# A nanobody against an XRE family transcriptional regulator

The target is an XRE family transcriptional regulator from Bacillota, possibly a single domain of it: MRLPLHLKWSGPREYDLDDPADRRRVYEIVLREGRSEDVRTYIDPGQLLTMWKELVLPANVRAAWRDYFVLKRGIDPEAPRGGV

The starting nanobody, numbered sequentially rather than by an antibody scheme: QVQLVESGGGLVQAGGSLRLSCAVSGRTSSHSTMGWFRQAPGKEREFVATINTLRDSILYADSVKGRFTISRDTAKNMVFLQMNSLKIEDTALYYCAVEFANVLGDELREENVDYWGQGTQVTVSS

Backbone model:
């Protein structure tokens, strides 16, 4: 897929979303630079959870989405994976 | 406990100005959508203005564009509404509202509001 210019304004930026590294890069760009419509178009919250710990995001963006998962979905993506 | 407290309402002549303030306590609003609604006597509550703090996006109702300005102070957890060129039709009870963790949208829909203030009265006289 090809990102629009307002998200990636220099160089050709075609991505293969079946490649996990490309998917993480798209998510990082959209979450950092995207408008609400870009987020709704490109971000699946379920996929975001699966890659959460591998994403490099600004602290404010990361905190906002953590709050979303905790408050709206009842899931803390920063919580340690289970164990007794 | 989250609380919203409005202030700055009052009586003003048409063409005048007022500045409303809303203080949010109990939780940071640094990544929320905050805004203002108003309700005139005998009418439904209507959207006035909103600010999404994650993307710095601002929306206004058409009836207030160019006259009202929403802003916020993140460090003080406050949102403001500067109201200029006031008209008799702006007479209403003005409510502060917040939706926390609004990462997907710019608009604050009434059904999605997490907390409301008590309201502050604005009365515009001729």
């Amino acid at each position: 897929m090809r990102l629009p210019l307002h998200l990636k304004w220099s160089g050709p930026r075609e991505y293969d979303l079946d490649d996990p590294a490309d998917r993480r890069r798209v998510y990082e760009i959209v979450l950092r630079e995207g408008r609400s419509e870009d987020v709704r178009t490109y971000i699946d919250p379920g996929q975001l959870l699966t890659m959460w710990k591998e994403l490099v995001l600004p602290a404010n963006v990361r905190a906002a989405w953590r709050d979303y998962f905790v408050l709206k979905r009842g899931i803390d993506p920063e919580a340690p994976r289970g164990g007794v | 406990q989250v609380q919203l407290v409005e202030s700055g309402g009052g009586l003003v002549q048409a063409g005048g100005s007022l500045r409303l303030s809303c203080a949010v306590s109990g939780r940071t609003s640094s990544h929320s959508t905050m805004g203002w609604f108003r309700q005139a006597p005998g009418k439904e509550r209507e959207f006035v203005a909103t600010i999404n703090t994650l993307r710095d996006s601002i929306l206004y109702a058409d009836s207030v564009k160019g006259r009202f300005t929403i802003s916020r102070d993140t460090a003080k957890n406050m949102v403001f509404l500067q109201m200029n060129s006031l008209k008799i039709e702006d007479t209403a009870l003005y409510y502060c509202a917040v939706e926390f963790a609004n990462v997907l949208g710019d608009e604050l829909r009434e059904e999605n509001v997490d907390y409301w203030g008590q309201g502050t009265q604005v009365t515009v006289s001729s």

All structures and effects described here are predictions from a structural model, unverified by experiment.

## CDR3 and the target helix around W65

The V103L variant is one to drop, with far weaker predicted binding than the starting design, our initial reference. The binder's V103, in CDR3, rests against the target's helical residues A64, W65 and Y68. With leucine, no reliable complex emerges, so there are no new contacts to inspect. The longer side chain may not fit.

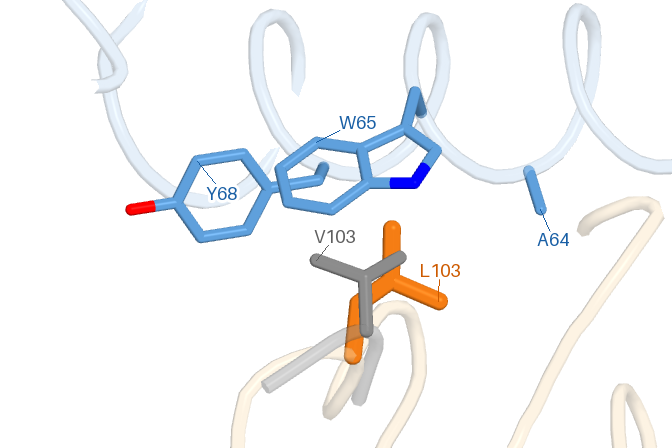
V103L beside target A64, W65 and Y68, with the old side chain in gray, the new one in orange and the target's residues in blue. Here and below, any dashes link polar atoms that lie close in one sampled model; the description keeps to bonds found in a majority of the models.

With the reference as the baseline, V103I lowers predicted affinity. Isoleucine keeps valine's branching and the same partners, but the binder's L104 loses its backbone hydrogen bond to target R40, and binder H31 leaves target A63. New contacts with the target's D67 and L71 apparently do not compensate. The extra carbon may nudge the loop out of place.

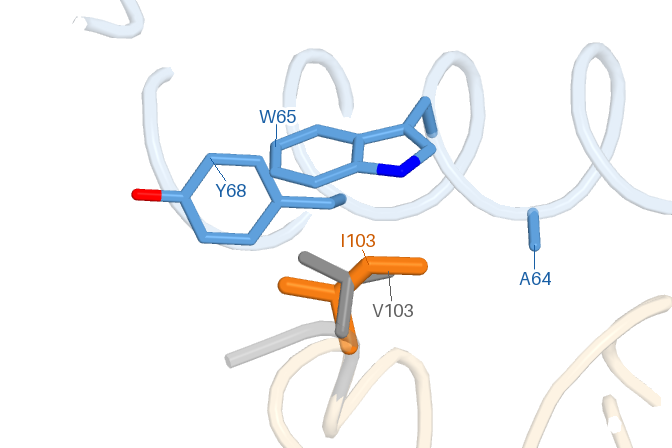
V103I beside target A64, W65 and Y68.

## CDR2, CDR3 and the target's R35 to R40 stretch

The R55Y variant is predicted to bind more tightly than the reference. In CDR2, the binder's R55 lies against target R35, pairing like charges. Tyrosine keeps that contact and extends to S36 and V39 in the adjoining helix. A neutral ring plausibly removes repulsion while covering more surface. R55Y joins the reference.

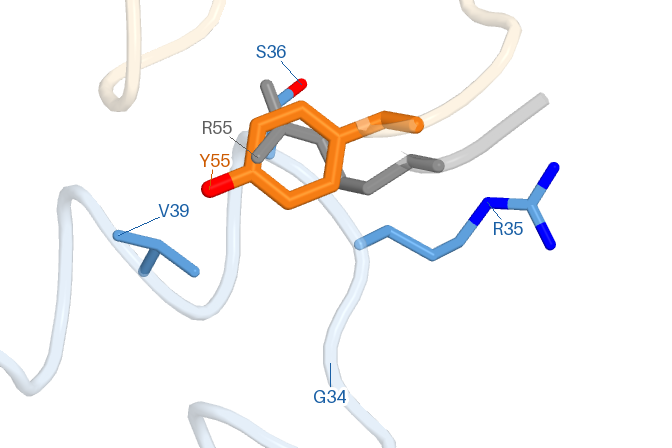
R55Y beside target G34, R35, S36 and V39.

The L104P change seems to hurt modelled binding. The binder's L104 sits against target W65 and hydrogen-bonds through its backbone to R40, whereas proline only grazes V39. Proline is shorter, restricts the backbone and lacks an amide hydrogen, any of which could matter here.

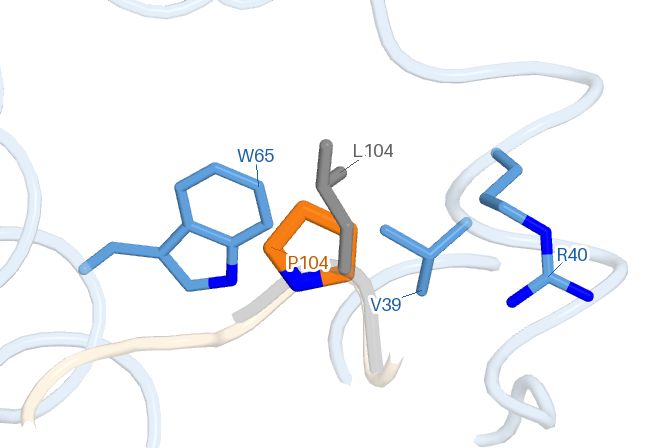
L104P beside target V39, R40 and W65.

L104Q likely disfavors complex formation, and strongly. Glutamine replaces the nonpolar contact with target W65 by a polar amide, and the model finds no convincing arrangement. Together with the proline result, this suggests that position 104 needs hydrophobic bulk.

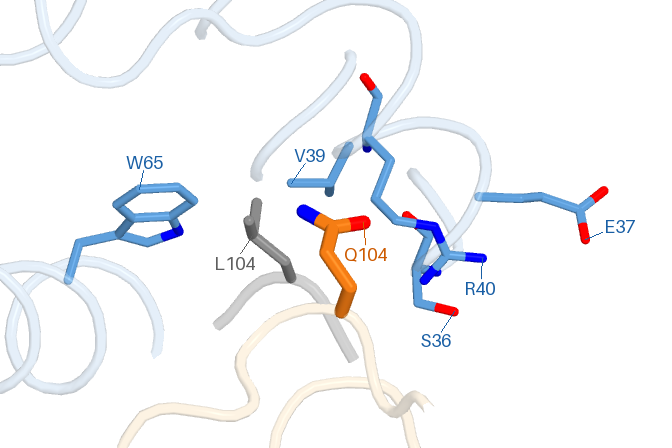
L104Q laid onto the reference pose, beside target S36, E37, V39, R40 and W65.

The D106A variant is dropped, as it is expected to bind less well. The binder's D106 touches target S36 in the starting design but has no stable partner in the current reference, and alanine merely brushes S36. The contacts do not explain the loss, though a negative charge may be useful near the target's arginines.

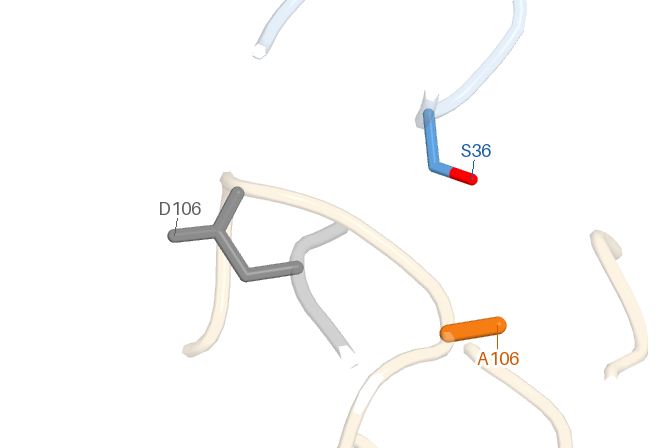
D106A beside target S36, with the old binder laid onto the new pose.

## CDR3 along the helix from A64 to K72

Against the reference that now carries Y55, V103I sharply lowers predicted affinity. Isoleucine again meets target A64, W65 and Y68, and the binder's H31 and Y55 gain hydrogen bonds, but its D114 loses a salt bridge to target K72. A small enlargement at 103 may therefore disturb contacts some distance away.

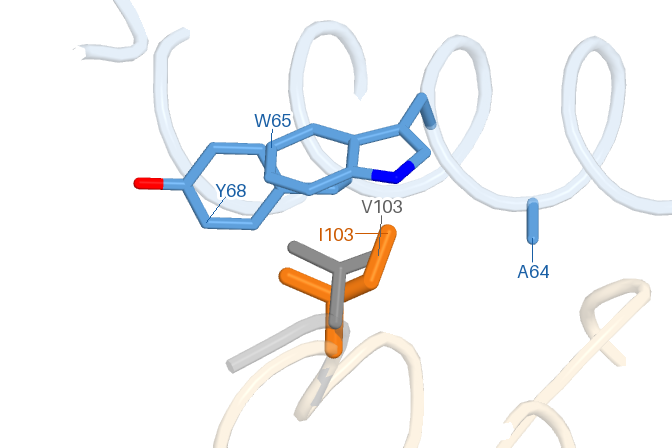
V103I in the Y55 background, beside target A64, W65 and Y68.

The D114M complex is predicted to be much less tight than the reference. Neutral methionine cannot reproduce the salt bridge from this CDR3 aspartate to target K72, and no dependable pose is found. That points to a role for the charge, although the aspartate might also support the loop's shape.

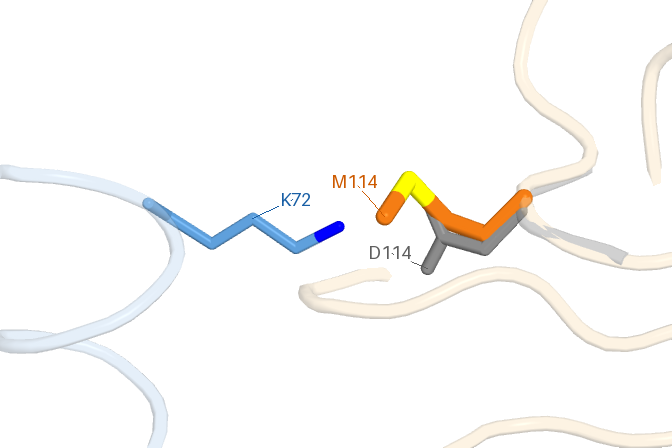
D114M laid onto the reference pose, beside target K72.

## CDR2 near S36

The S57G change appears to hurt in the model. Neither serine nor glycine at this binder position holds a lasting target contact. Nearby, binder Y55 and D56 gain hydrogen bonds, while Y55 loses its packing against target R35. Glycine's flexibility may let CDR2 rearrange, so the effect is probably indirect.

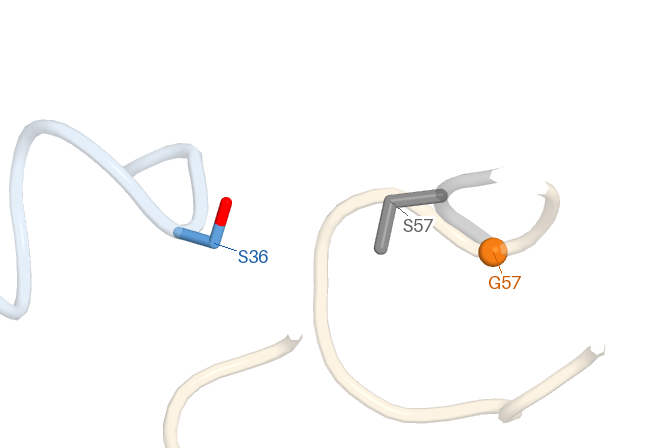
S57G near target S36.

## The hydrophobic patch around W65

L104F likely favors complex formation. Where the binder's leucine packs against only target W65, phenylalanine reaches V39, R40, P45, W65 and Y68, and the backbone hydrogen bond to R40 survives. The ring seems to fill a space between helices that leucine leaves partly empty, supplying the nonpolar bulk that proline and glutamine lack. The reference now carries R55Y and L104F.

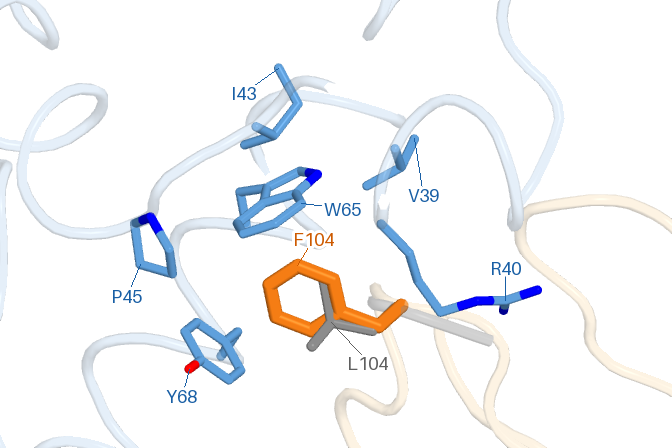
L104F beside target V39, R40, I43, P45, W65 and Y68.

The V103L variant is again one to discard, with far poorer predicted binding than this reference. Leucine now finds a pose against valine's usual partners, but binder G105 loses its backbone hydrogen bond to target R40, Y55 leaves target S36, and A101 leaves target D67. Despite some gains elsewhere, the pattern suggests a site with room for valine and little more.

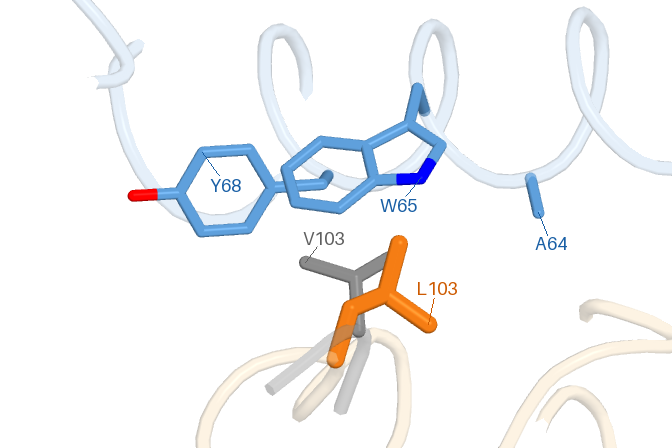
V103L in the Y55 and F104 background, beside target A64, W65 and Y68.

## CDR2 near V61

Relative to the reference, L54F raises predicted affinity. The binder's L54 rests on target A64, while phenylalanine settles on V61, a helical turn away, and the binder's H31 gains contact with V61 too. The larger ring may cover this nonpolar surface better, though the modest change in contacts leaves the reason uncertain. L54F is carried forward with R55Y and L104F.

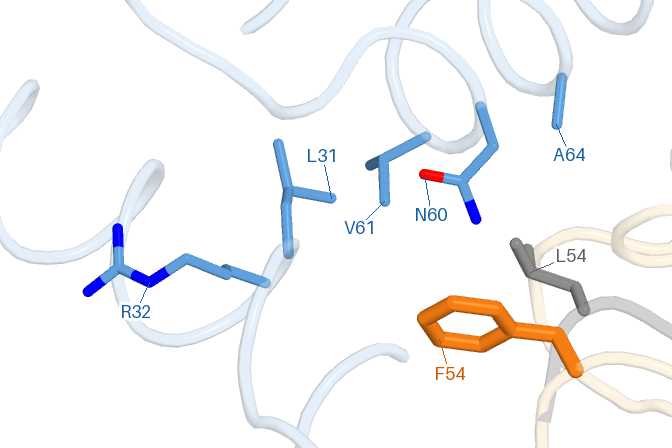
L54F beside target L31, R32, N60, V61 and A64.

## CDR3 around R40

The D106W variant is expected to bind far less tightly than the reference. In this background, the binder's D106 forms a salt bridge with target R40. Tryptophan removes the charge and adds considerable bulk, and no credible complex results. Since small alanine also fares worse, the missing charge is a likelier common cause than size.

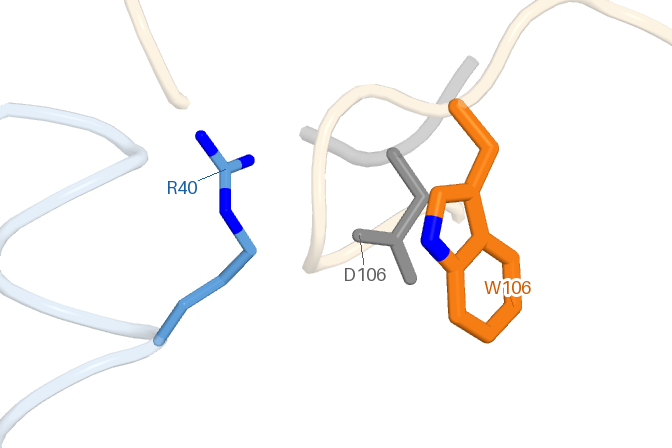
D106W laid onto the reference pose, beside target R40.

The F104S change seems to do serious harm to modelled binding. Serine is too small and polar to replace the binder's ring among target V39, R40, P45, W65 and Y68, and the model cannot place the variant with confidence. Serine could in principle keep the backbone hydrogen bond to R40, so side-chain packing appears essential.

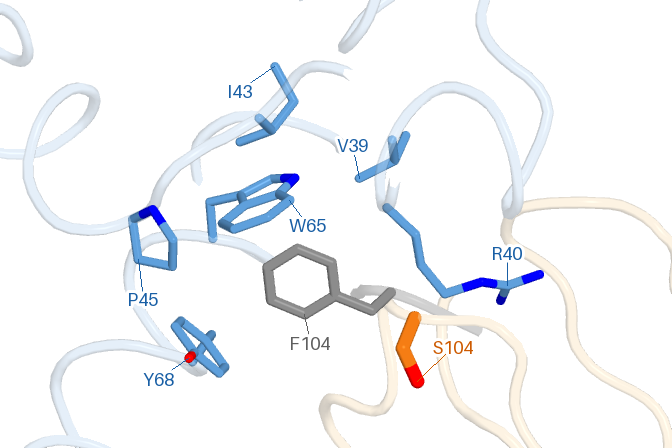
F104S laid onto the reference pose, beside target V39, R40, I43, P45, W65 and Y68.

G105T likely works strongly against complex formation. The binder's G105 hydrogen-bonds through its backbone to target R40, while threonine makes only glancing contact with S36 and R40. Binder H31 and F54 also leave target V61, and Y55 leaves V39. Glycine probably allows a close approach or backbone turn that a branched residue prevents.

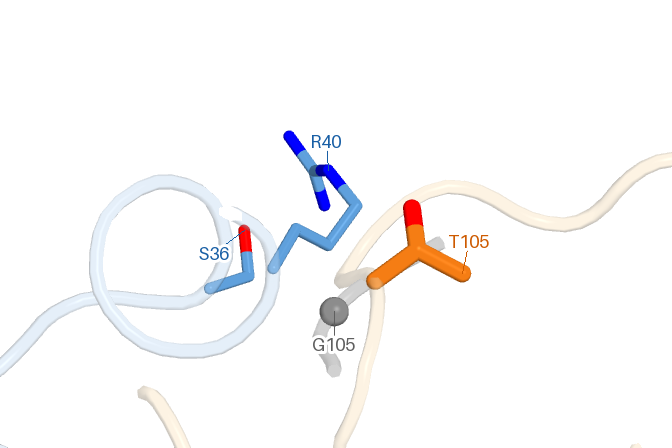
G105T beside target S36 and R40.

## CDR2 and CDR1, from R35 to A64

The Y55H variant is set aside, with much weaker predicted binding. Histidine retains the tyrosine's packing against target R35 and S36 and adds a hydrogen bond to the S36 backbone, but it misses V39. The binder's H31 and F54 lose V61 as well. Since arginine also misses V39, reaching that residue may be tyrosine's main advantage.

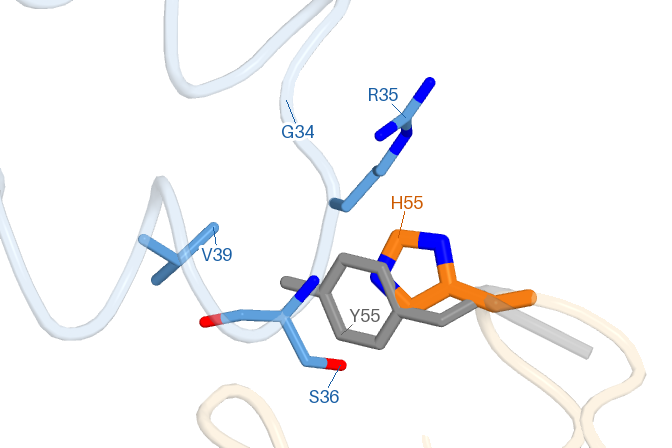
Y55H beside target G34, R35, S36 and V39.

Compared with the reference, H31E lowers predicted affinity. In CDR1, the binder's H31 lies against target V61 and A64, whereas glutamate finds no consistent partner. A new hydrogen bond from binder S30 to target D67 does not offset this. A carboxylate is probably a poor match for this nonpolar surface.

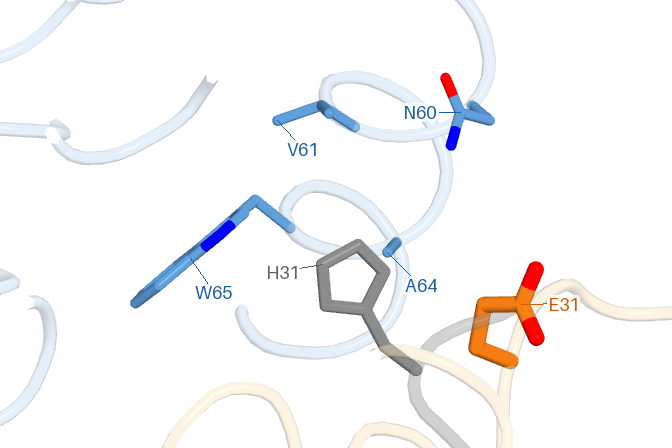
H31E beside target N60, V61, A64 and W65.

## What this target wants from a binder

The best design combines L54F, R55Y and L104F, and it has a confidently modelled interface and far better predicted binding than the start: QVQLVESGGGLVQAGGSLRLSCAVSGRTSSHSTMGWFRQAPGKEREFVATINTFYDSILYADSVKGRFTISRDTAKNMVFLQMNSLKIEDTALYYCAVEFANVFGDELREENVDYWGQGTQVTVSS

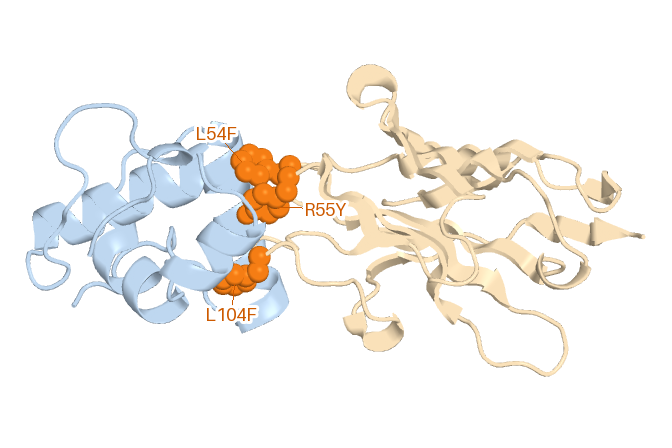
The final complex, with the target in pale blue, the binder in pale orange and the side chains that differ from the start as orange spheres.

The predictions favor a hydrophobic center with closely matched sizes. Binder position 104 suits phenylalanine, spanning target V39, R40, P45, W65 and Y68, while 103 suits the smaller valine against A64, W65 and Y68. Beside them, the model prefers tyrosine at 55, reaching from target R35 to V39, with phenylalanine at 54 and histidine at 31 covering target V61.

Polar contacts surround this center. Target R40 pairs with the binder's D106 and the backbone of F104 and G105. In the final model, target K72 pairs with binder E99, and target D67 with binder R27, though neither binder residue is tested by mutation. D114 and S57 also appear worth keeping, even without steady contacts in that model.

The predictions argue against enlarging V103 or G105, placing proline or a polar residue at 104, removing the acids at 106 and 114, shrinking Y55, or putting glutamate at 31 or glycine at 57. New hydrogen bonds alone are a poor guide, since several variants gain them and still lose predicted affinity.